# Editing a minibinder against RNA 2',3'-cyclic phosphodiesterase

The target was RNA 2',3'-cyclic phosphodiesterase from a Candidatus Dojkabacteria bacterium.

Target sequence: MRLFIGIFPPKEVLDDLRDALRRFEKHKRNLKSAPVDQMHITLKYIGSNVSEYSYDVIRKNLMNNQKFLDNPIEVNFQKLQFGFRFDKVPRVLMAQIDNSDSLLDAVNFYHSEIKELKLKDTIRQKGRFSDDFHVTLARLKDTAAKSTAKNIKDFTDKLNGIEIKPFKKNEAYLVESIIRPGKPVVYKKLERLVVSKDLVE

Starting binder: DEAYREFRDAFDYFQFIMIDSRGPETFKQTFTDADLREIFVAYEAMRHGSRADRRAARRVFRKYEDNEEFRLFMGFLSQ

The predicted pose of the binder on its target:
Amino acid sequence: MRLFIGIFPPKEVLDDLRDALRRFEKHKRNLKSAPVDQMHITLKYIGSNVSEYSYDVIRKNLMNNQKFLDNPIEVNFQKLQFGFRFDKVPRVLMAQIDNSDSLLDAVNFYHSEIKELKLKDTIRQKGRFSDDFHVTLARLKDTAAKSTAKNIKDFTDKLNGIEIKPFKKNEAYLVESIIRPGKPVVYKKLERLVVSKDLVE
Amino acid sequence: DEAYREFRDAFDYFQFIMIDSRGPETFKQTFTDADLREIFVAYEAMRHGSRADRRAARRVFRKYEDNEEFRLFMGFLSQ
Repeated sequence: MRLFIGIFPPKEVLDDLRDALRRFEKHKRNLKSAPVDQMHITLKYIGSNVSEYSYDVIRKNLMNNQKFLDNPIEVNFQKLQFGFRFDKVPRVLMAQIDNSDSLLDAVNFYHSEIKELKLKDTIRQKGRFSDDFHVTLARLKDTAAKSTAKNIKDFTDKLNGIEIKPFKKNEAYLVESIIRPGKPVVYKKLERLVVSKDLVE
Repeated sequence: DEAYREFRDAFDYFQFIMIDSRGPETFKQTFTDADLREIFVAYEAMRHGSRADRRAARRVFRKYEDNEEFRLFMGFLSQ
């Protein structure tokens, strides 16, 4: 199983993300939009080849002993960016997210929860870009020329006035990423995780 | 081997990012564990090896130099 832990924006934020993507109308023939119901923020990449045994251990640990963070996860959007920092040829249109204490705490918490299980088929390191929070909006089509990638990057770098509402989330999901050759990726929400203890009343 | 485990973890993390960025068909053929171990040994030899070890490592890198995943992964490691 290919597994990660992520959060999914609420509908009103998805509407803002879709509106931001509409700013790319002149490039739309070269971009493949991410499905709105798949737009997410990854908190922890668990592993690409997690066994069914390790999955059961992870699931039971996350569900049986729900430790809580102090606060819900706060998400504040920064800007749009075309390409990861390490990319030589940019291919991904992203909404970048400010590093908040609650995001960093959530990453550290879920990293620790997975690492403490000592499962050999999981990623034990955070990864050097695990604090580079984003939502994927679109991907460059395989048929697009390299000059198109540069044009989209130049356009994205000059783009101003993007307004995406901030939000807070008290839930994360254990997600399976199902990759099928020649077919779209499927994100299957396996378990809902409560992030912080509600003090409702 | 703890050093190889760290190298494999970096490769798994790299693949997550690259599939997210380029789509699932980016890597039509993925490295076997034997391939990744061979690349790891060559990578370590380039950094810490003797002149002979570095020469052997360069032969391994030539074996993979036309593989886009290898080029991208080596670039990822260098950042």

However plausible they look, all structures and binding effects here were computed, not measured.

## The later turns of helix 1

R22L, computed against the starting design, came out positive for binding. The binder's Arg22 had sat close to the target's Arg91, placing like charges together. Leucine kept that contact and also reached target Val92, and relief of the repulsion probably helped. This variant became the incumbent.

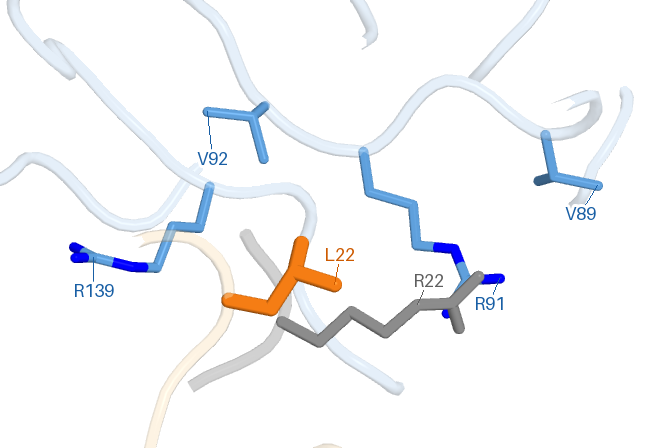
R22L near target Arg91 and Val92, with the old side chain gray, the new one orange and target residues blue. These views use one predicted model apiece and draw its polar contacts as dashes; only those that persist from model to model count as bonds in the text.

As far as predicted binding went, F16E was detrimental. The binder's Phe16 had nestled among target Arg2, Leu3, Phe4, Tyr45 and Gly47. Glutamate formed a salt bridge with Arg2 and touched Tyr45 and Ser48, but left the rest of the pocket. The charge pair apparently could not replace the ring's nonpolar surface.

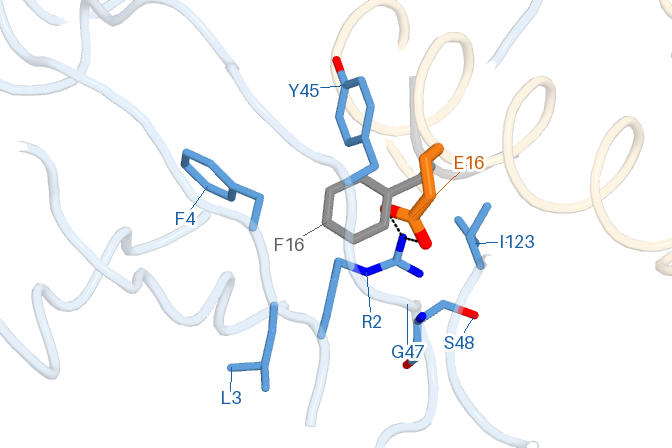
F16E among target Arg2, Leu3, Phe4, Tyr45, Gly47 and Ser48.

Introducing E6P+F16D sharply decreased predicted affinity. No reliable bound arrangement emerged, so the new contacts were unknown. Binder Glu6 had only grazed target Gln125, but proline could have disrupted helix 1, while aspartate removed the pocket-filling ring. Either edit might have been responsible.

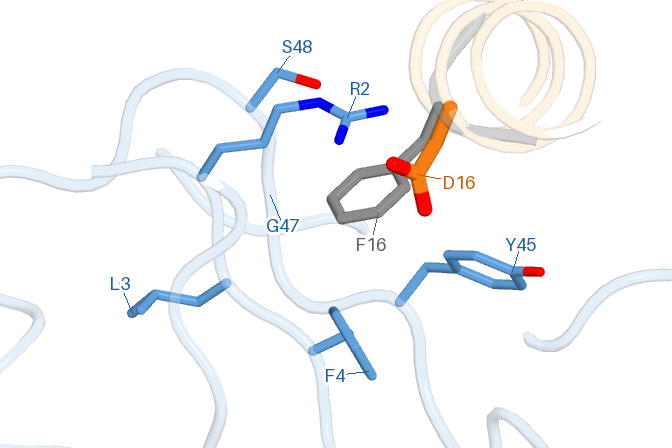
F16D laid onto the earlier design's pose, beside target Arg2, Phe4 and Tyr45.

With D9G+F16G, predicted binding went far down, again without a trustworthy placement. Binder Asp9 had rested against target Ile123 and hydrogen-bonded to the Arg124 backbone. Glycines removed both that side chain and the Phe16 ring, and may also have loosened the helix.

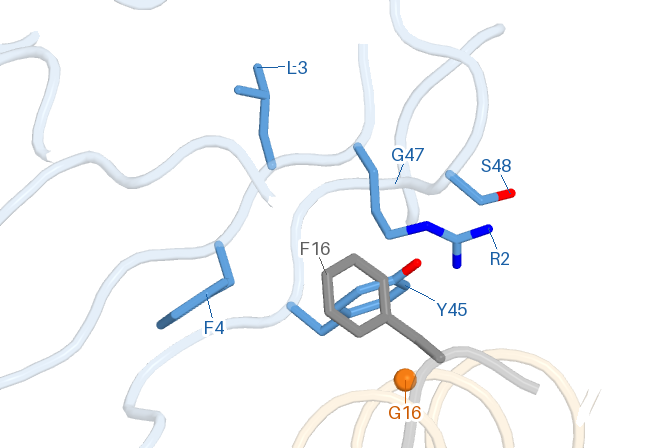
F16G beside target Arg2, Leu3, Phe4 and Tyr45.

S21D was predicted to bind more strongly than the incumbent. Aspartate retained serine's contacts with target Phe84 and Val92 and its backbone hydrogen bond to Arg139, and added a hydrogen bond to Thr136. The longer, hydrogen-bond-accepting side chain seemed to suit this polar spot, though binder Asp12 also gained bonds to target Ser48. The edit was carried forward.

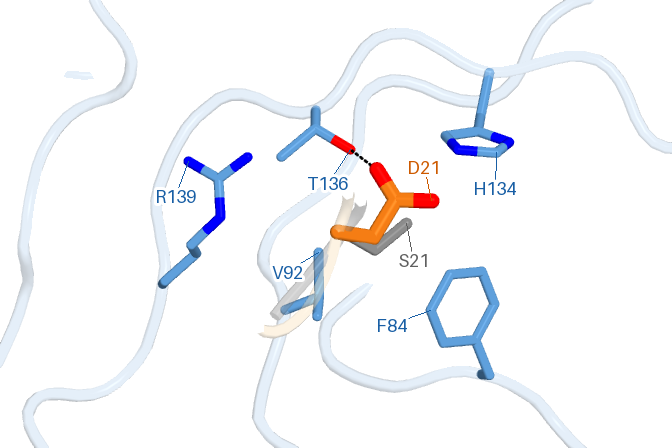
S21D with target Phe84, Val92, His134, Thr136 and Arg139.

The computed outcome of F16Y+Q79E was negative for binding. Binder Tyr16 hydrogen-bonded to target Thr42 but lost Arg2, Leu3, Gly47 and Ser177, suggesting that the hydroxyl repositioned the ring. Binder Glu79 stayed against target Phe86 and Phe129 and added a salt bridge with Arg85. The new polar bonds did not rescue the pair, and neither edit could be blamed alone.

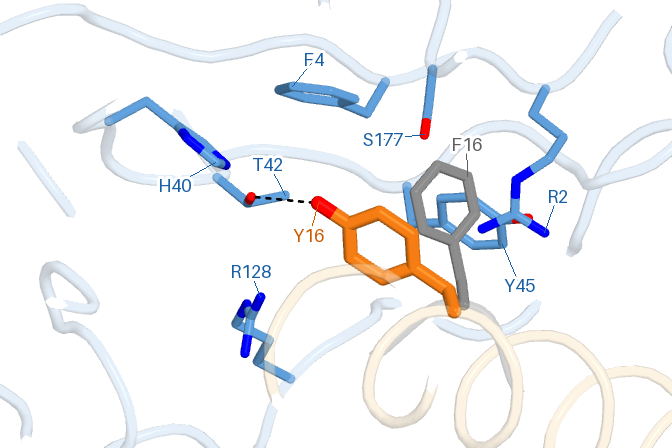
F16Y among target Arg2, Phe4, Thr42, Tyr45 and Ser177.

## Where helix 1 meets its loop

T26A was detrimental to modelled binding. Thr26, in the binder's loop, had hydrogen-bonded to target Asp142, whereas alanine made no lasting contact. Losing the hydroxyl was the likely cost, along with binder Asp12's bonds to target Ser48.

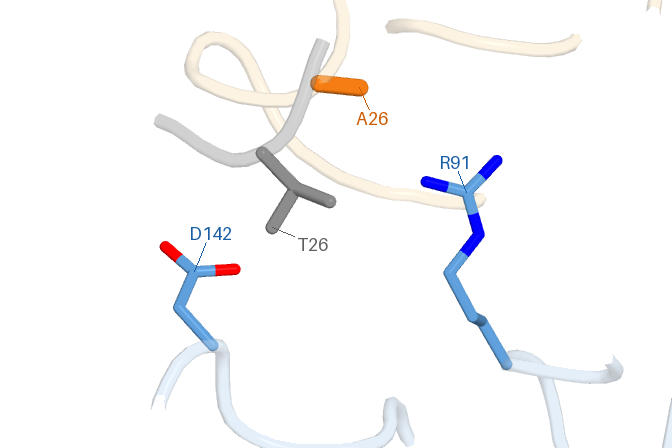
T26A near target Arg91 and Asp142.

Introducing L22A left predicted affinity about unchanged, and the incumbent stayed. Alanine gave up target Val92, still touched Arg91 and made a backbone hydrogen bond to Arg139. This suggested that the earlier gain at position 22 owed more to removing arginine than to leucine's bulk.

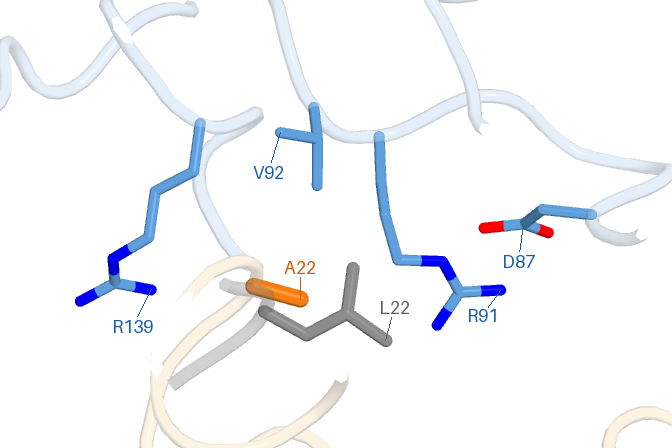
L22A beside target Arg91, Val92 and Arg139.

With P24T+L77I, predicted binding went down. The binder's Pro24 had leaned against target Ile179, and threonine held no persistent contact. In binder helix 4, Ile77 made a backbone hydrogen bond to target Arg128, which leucine had only brushed. Losing proline's nonpolar contact and rigidity was a plausible cause, but it was not tested alone.

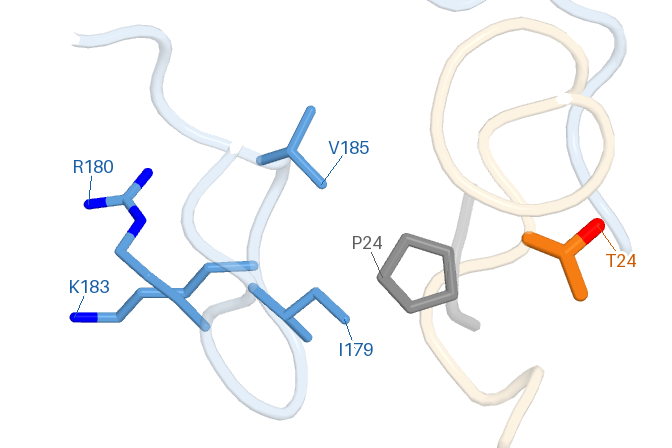
P24T near target Ile179 and Val185.

## Along the face of helix 1

Y13D+L72Y was predicted to be far weaker than the incumbent, and could not be placed with confidence. Binder Tyr13 had contacted target Tyr45 and Gly127 and bonded to the Ser130 backbone, while Leu72 in helix 4 had touched target Asp87. A charge beside Tyr45 or extra bulk beside Asp87 could each have been disruptive.

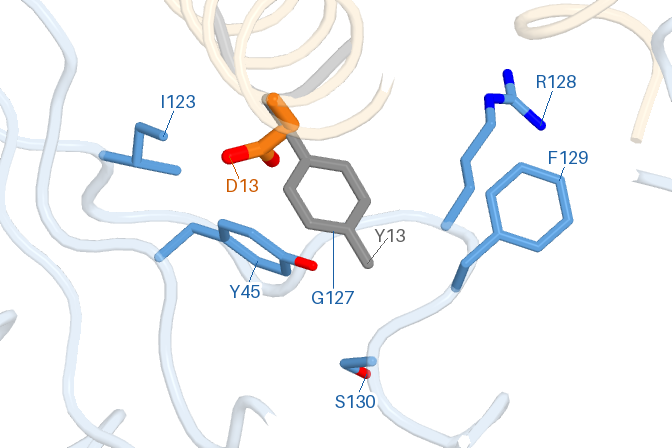
Y13D laid onto the earlier design's pose, near target Tyr45, Gly127 and Ser130.

Computed against the incumbent, D20V was strongly negative for binding. The binder's Asp20 had formed a salt bridge with target Arg2 and a hydrogen bond with Ser177. Valine could make neither and kept only the backbone bond to Arg139. The site evidently favored a carboxylate over a nonpolar group.

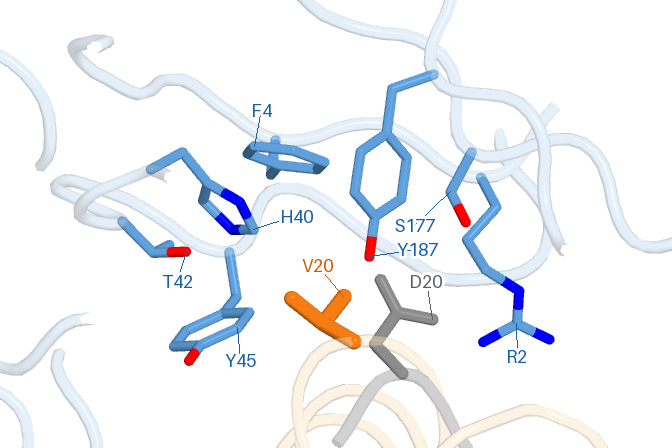
D20V among target Arg2, Ser177 and Tyr187.

For predicted binding, Y13Q+L22V was beneficial, and both edits entered the incumbent. Binder Gln13 kept target Tyr45 but lost Gly127 and the bond to Ser130, while Val22 preserved leucine's contacts with target Arg91 and Val92. Elsewhere, binder Phe14 gained contact with target Phe86. The contacts did not clearly explain the gain, but the tyrosine was dispensable in this pairing.

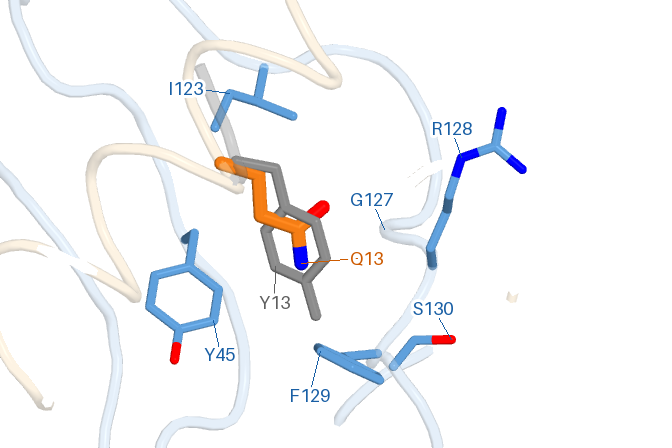
Y13Q near target Tyr45, Gly127, Phe129 and Ser130.

Introducing D9S+D20S greatly decreased predicted affinity. Binder Ser9 hydrogen-bonded to target Gln125 and the Arg124 backbone but lost Ile123. Ser20 traded the salt bridge with target Arg2 for a hydrogen bond and lost Ser177, Val185 and Tyr187. Together with D20V, this pointed to the importance of Asp20, although D9S may have contributed.

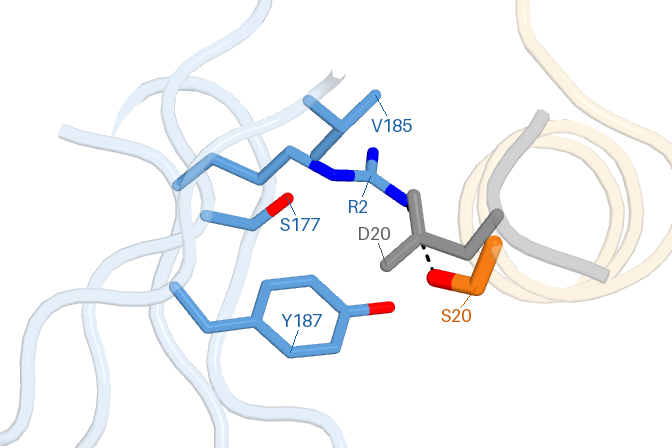
D20S with target Arg2, Ser177, Val185 and Tyr187.

With D9Q alone, predicted binding went down. Glutamine kept aspartate's contacts with target Ile123 and Gln125 and its bond to the Arg124 backbone, and added bonds to the Thr122 and Gln125 backbones. Those contacts did not account for the drop. Perhaps the negative charge near Arg124 mattered, or the longer chain was costlier to hold still.

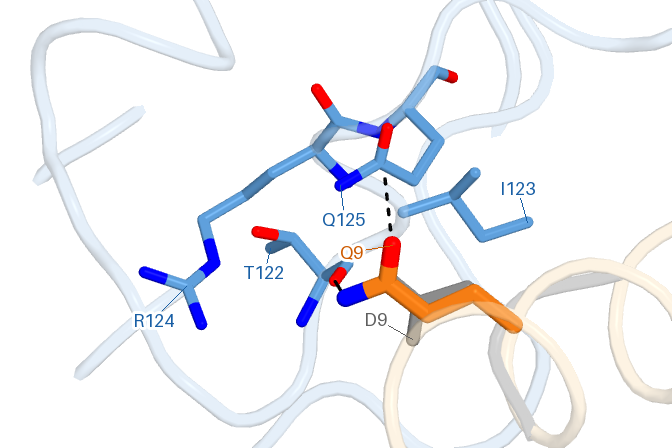
D9Q along target Thr122, Ile123, Arg124 and Gln125.

Q13L+I19E was modelled as weaker than the incumbent. Binder Leu13 touched target Tyr45, as glutamine had. Glu19 kept isoleucine's contact with target Ile179 and added a salt bridge with Arg2, while binder Asp12 drew away from target Ser48. Glu19 may have competed with neighboring Asp20 for Arg2, but the two edits were not separated.

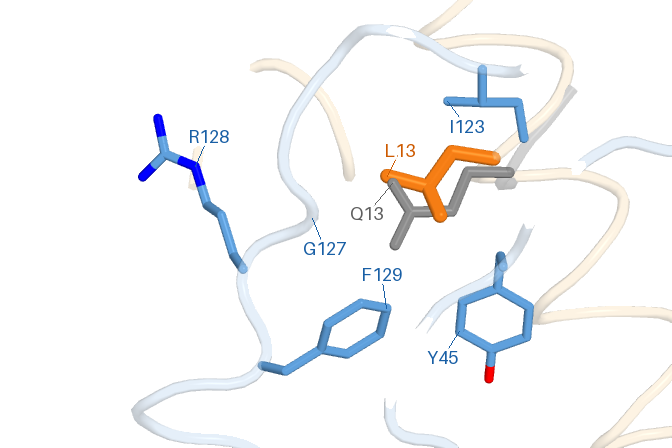
Q13L near target Tyr45, Ile123 and Phe129.

## Helix 4, helix 1 and a binder loop

The computed outcome of L77K was negative for binding. Binder Leu77 had lain against target Arg128 and bonded to it through its own backbone. Lysine kept the bond but set a positive charge beside the arginine, probably causing repulsion. Farther off, binder Asp20 and Asp21 lost their bonds to target Tyr187 and His134, respectively.

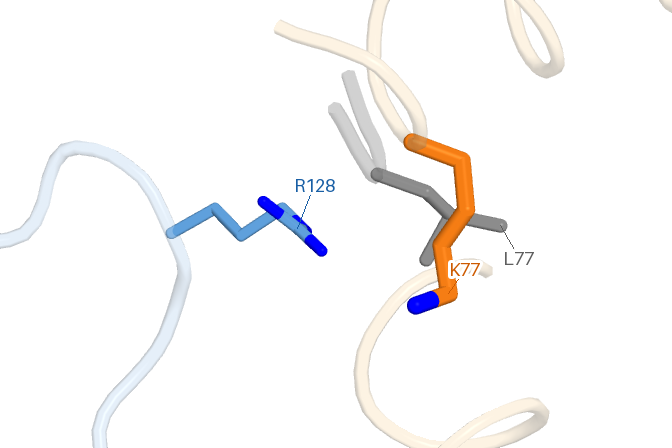
L77K beside target Arg128.

As far as predicted binding went, I17Q+F31L was beneficial, and both edits were kept. Binder Gln17 retained target Tyr45 but released Phe84, which binder Met18 picked up. Neither phenylalanine nor leaucine at binder loop position 31 held any stable contact with the target. The contacts left the gain unexplained, and neither edit could be credited alone.

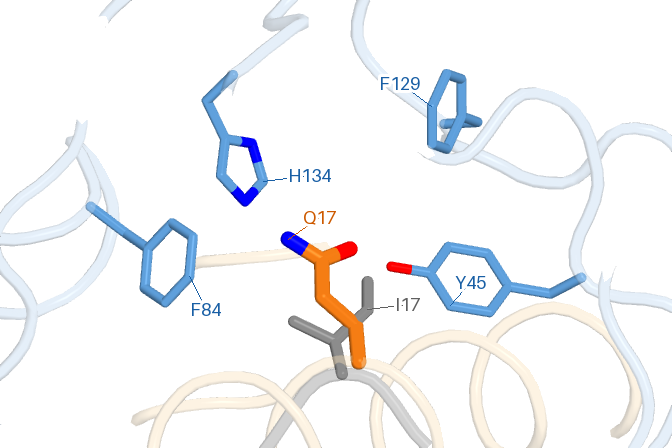
I17Q among target Tyr45, Phe84, Phe129 and His134.

## What the target wants from a binder

That last variant was the overall best. It carried Y13Q+I17Q+S21D+R22V+F31L and was predicted to bind far better than the start, with a confidently modelled interface.

Final binder: DEAYREFRDAFDQFQFQMIDDVGPETFKQTLTDADLREIFVAYEAMRHGSRADRRAARRVFRKYEDNEEFRLFMGFLSQ

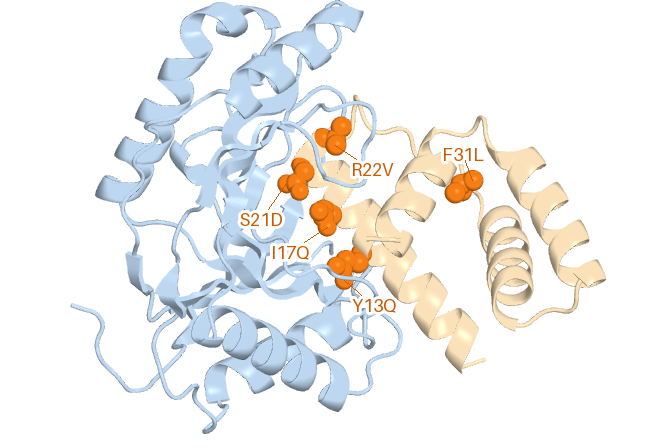
The final complex, with the target pale blue, the binder pale orange and side chains that differ from the start as orange spheres.

The predictions favored an interface carried by binder helix 1, with phenylalanine at position 16 in the pocket around target Phe4 and Tyr45. Every variant that replaced it did worse, although only F16E tested it alone. They also favored aspartate at 20 for target Arg2, Ser177 and Tyr187, at 21 for His134 and Thr136, and at 9 for the stretch around Arg124.

Binder position 22 did well with an uncharged aliphatic side chain, whether leucine, alanine or valine. In the loop, the predictions favored the Thr26 hydroxyl for target Asp142 and, less certainly, Pro24 against Ile179. Glutamine suited binder positions 13 and 17 beside target Tyr45, though each came with a second edit.

The predictions argued against positive charges facing target Arg91 or Arg128, against removing the carboxylate at binder position 20, and against trading the Phe16 ring for a salt bridge. Extra polar bonds did not by themselves ensure stronger predicted binding.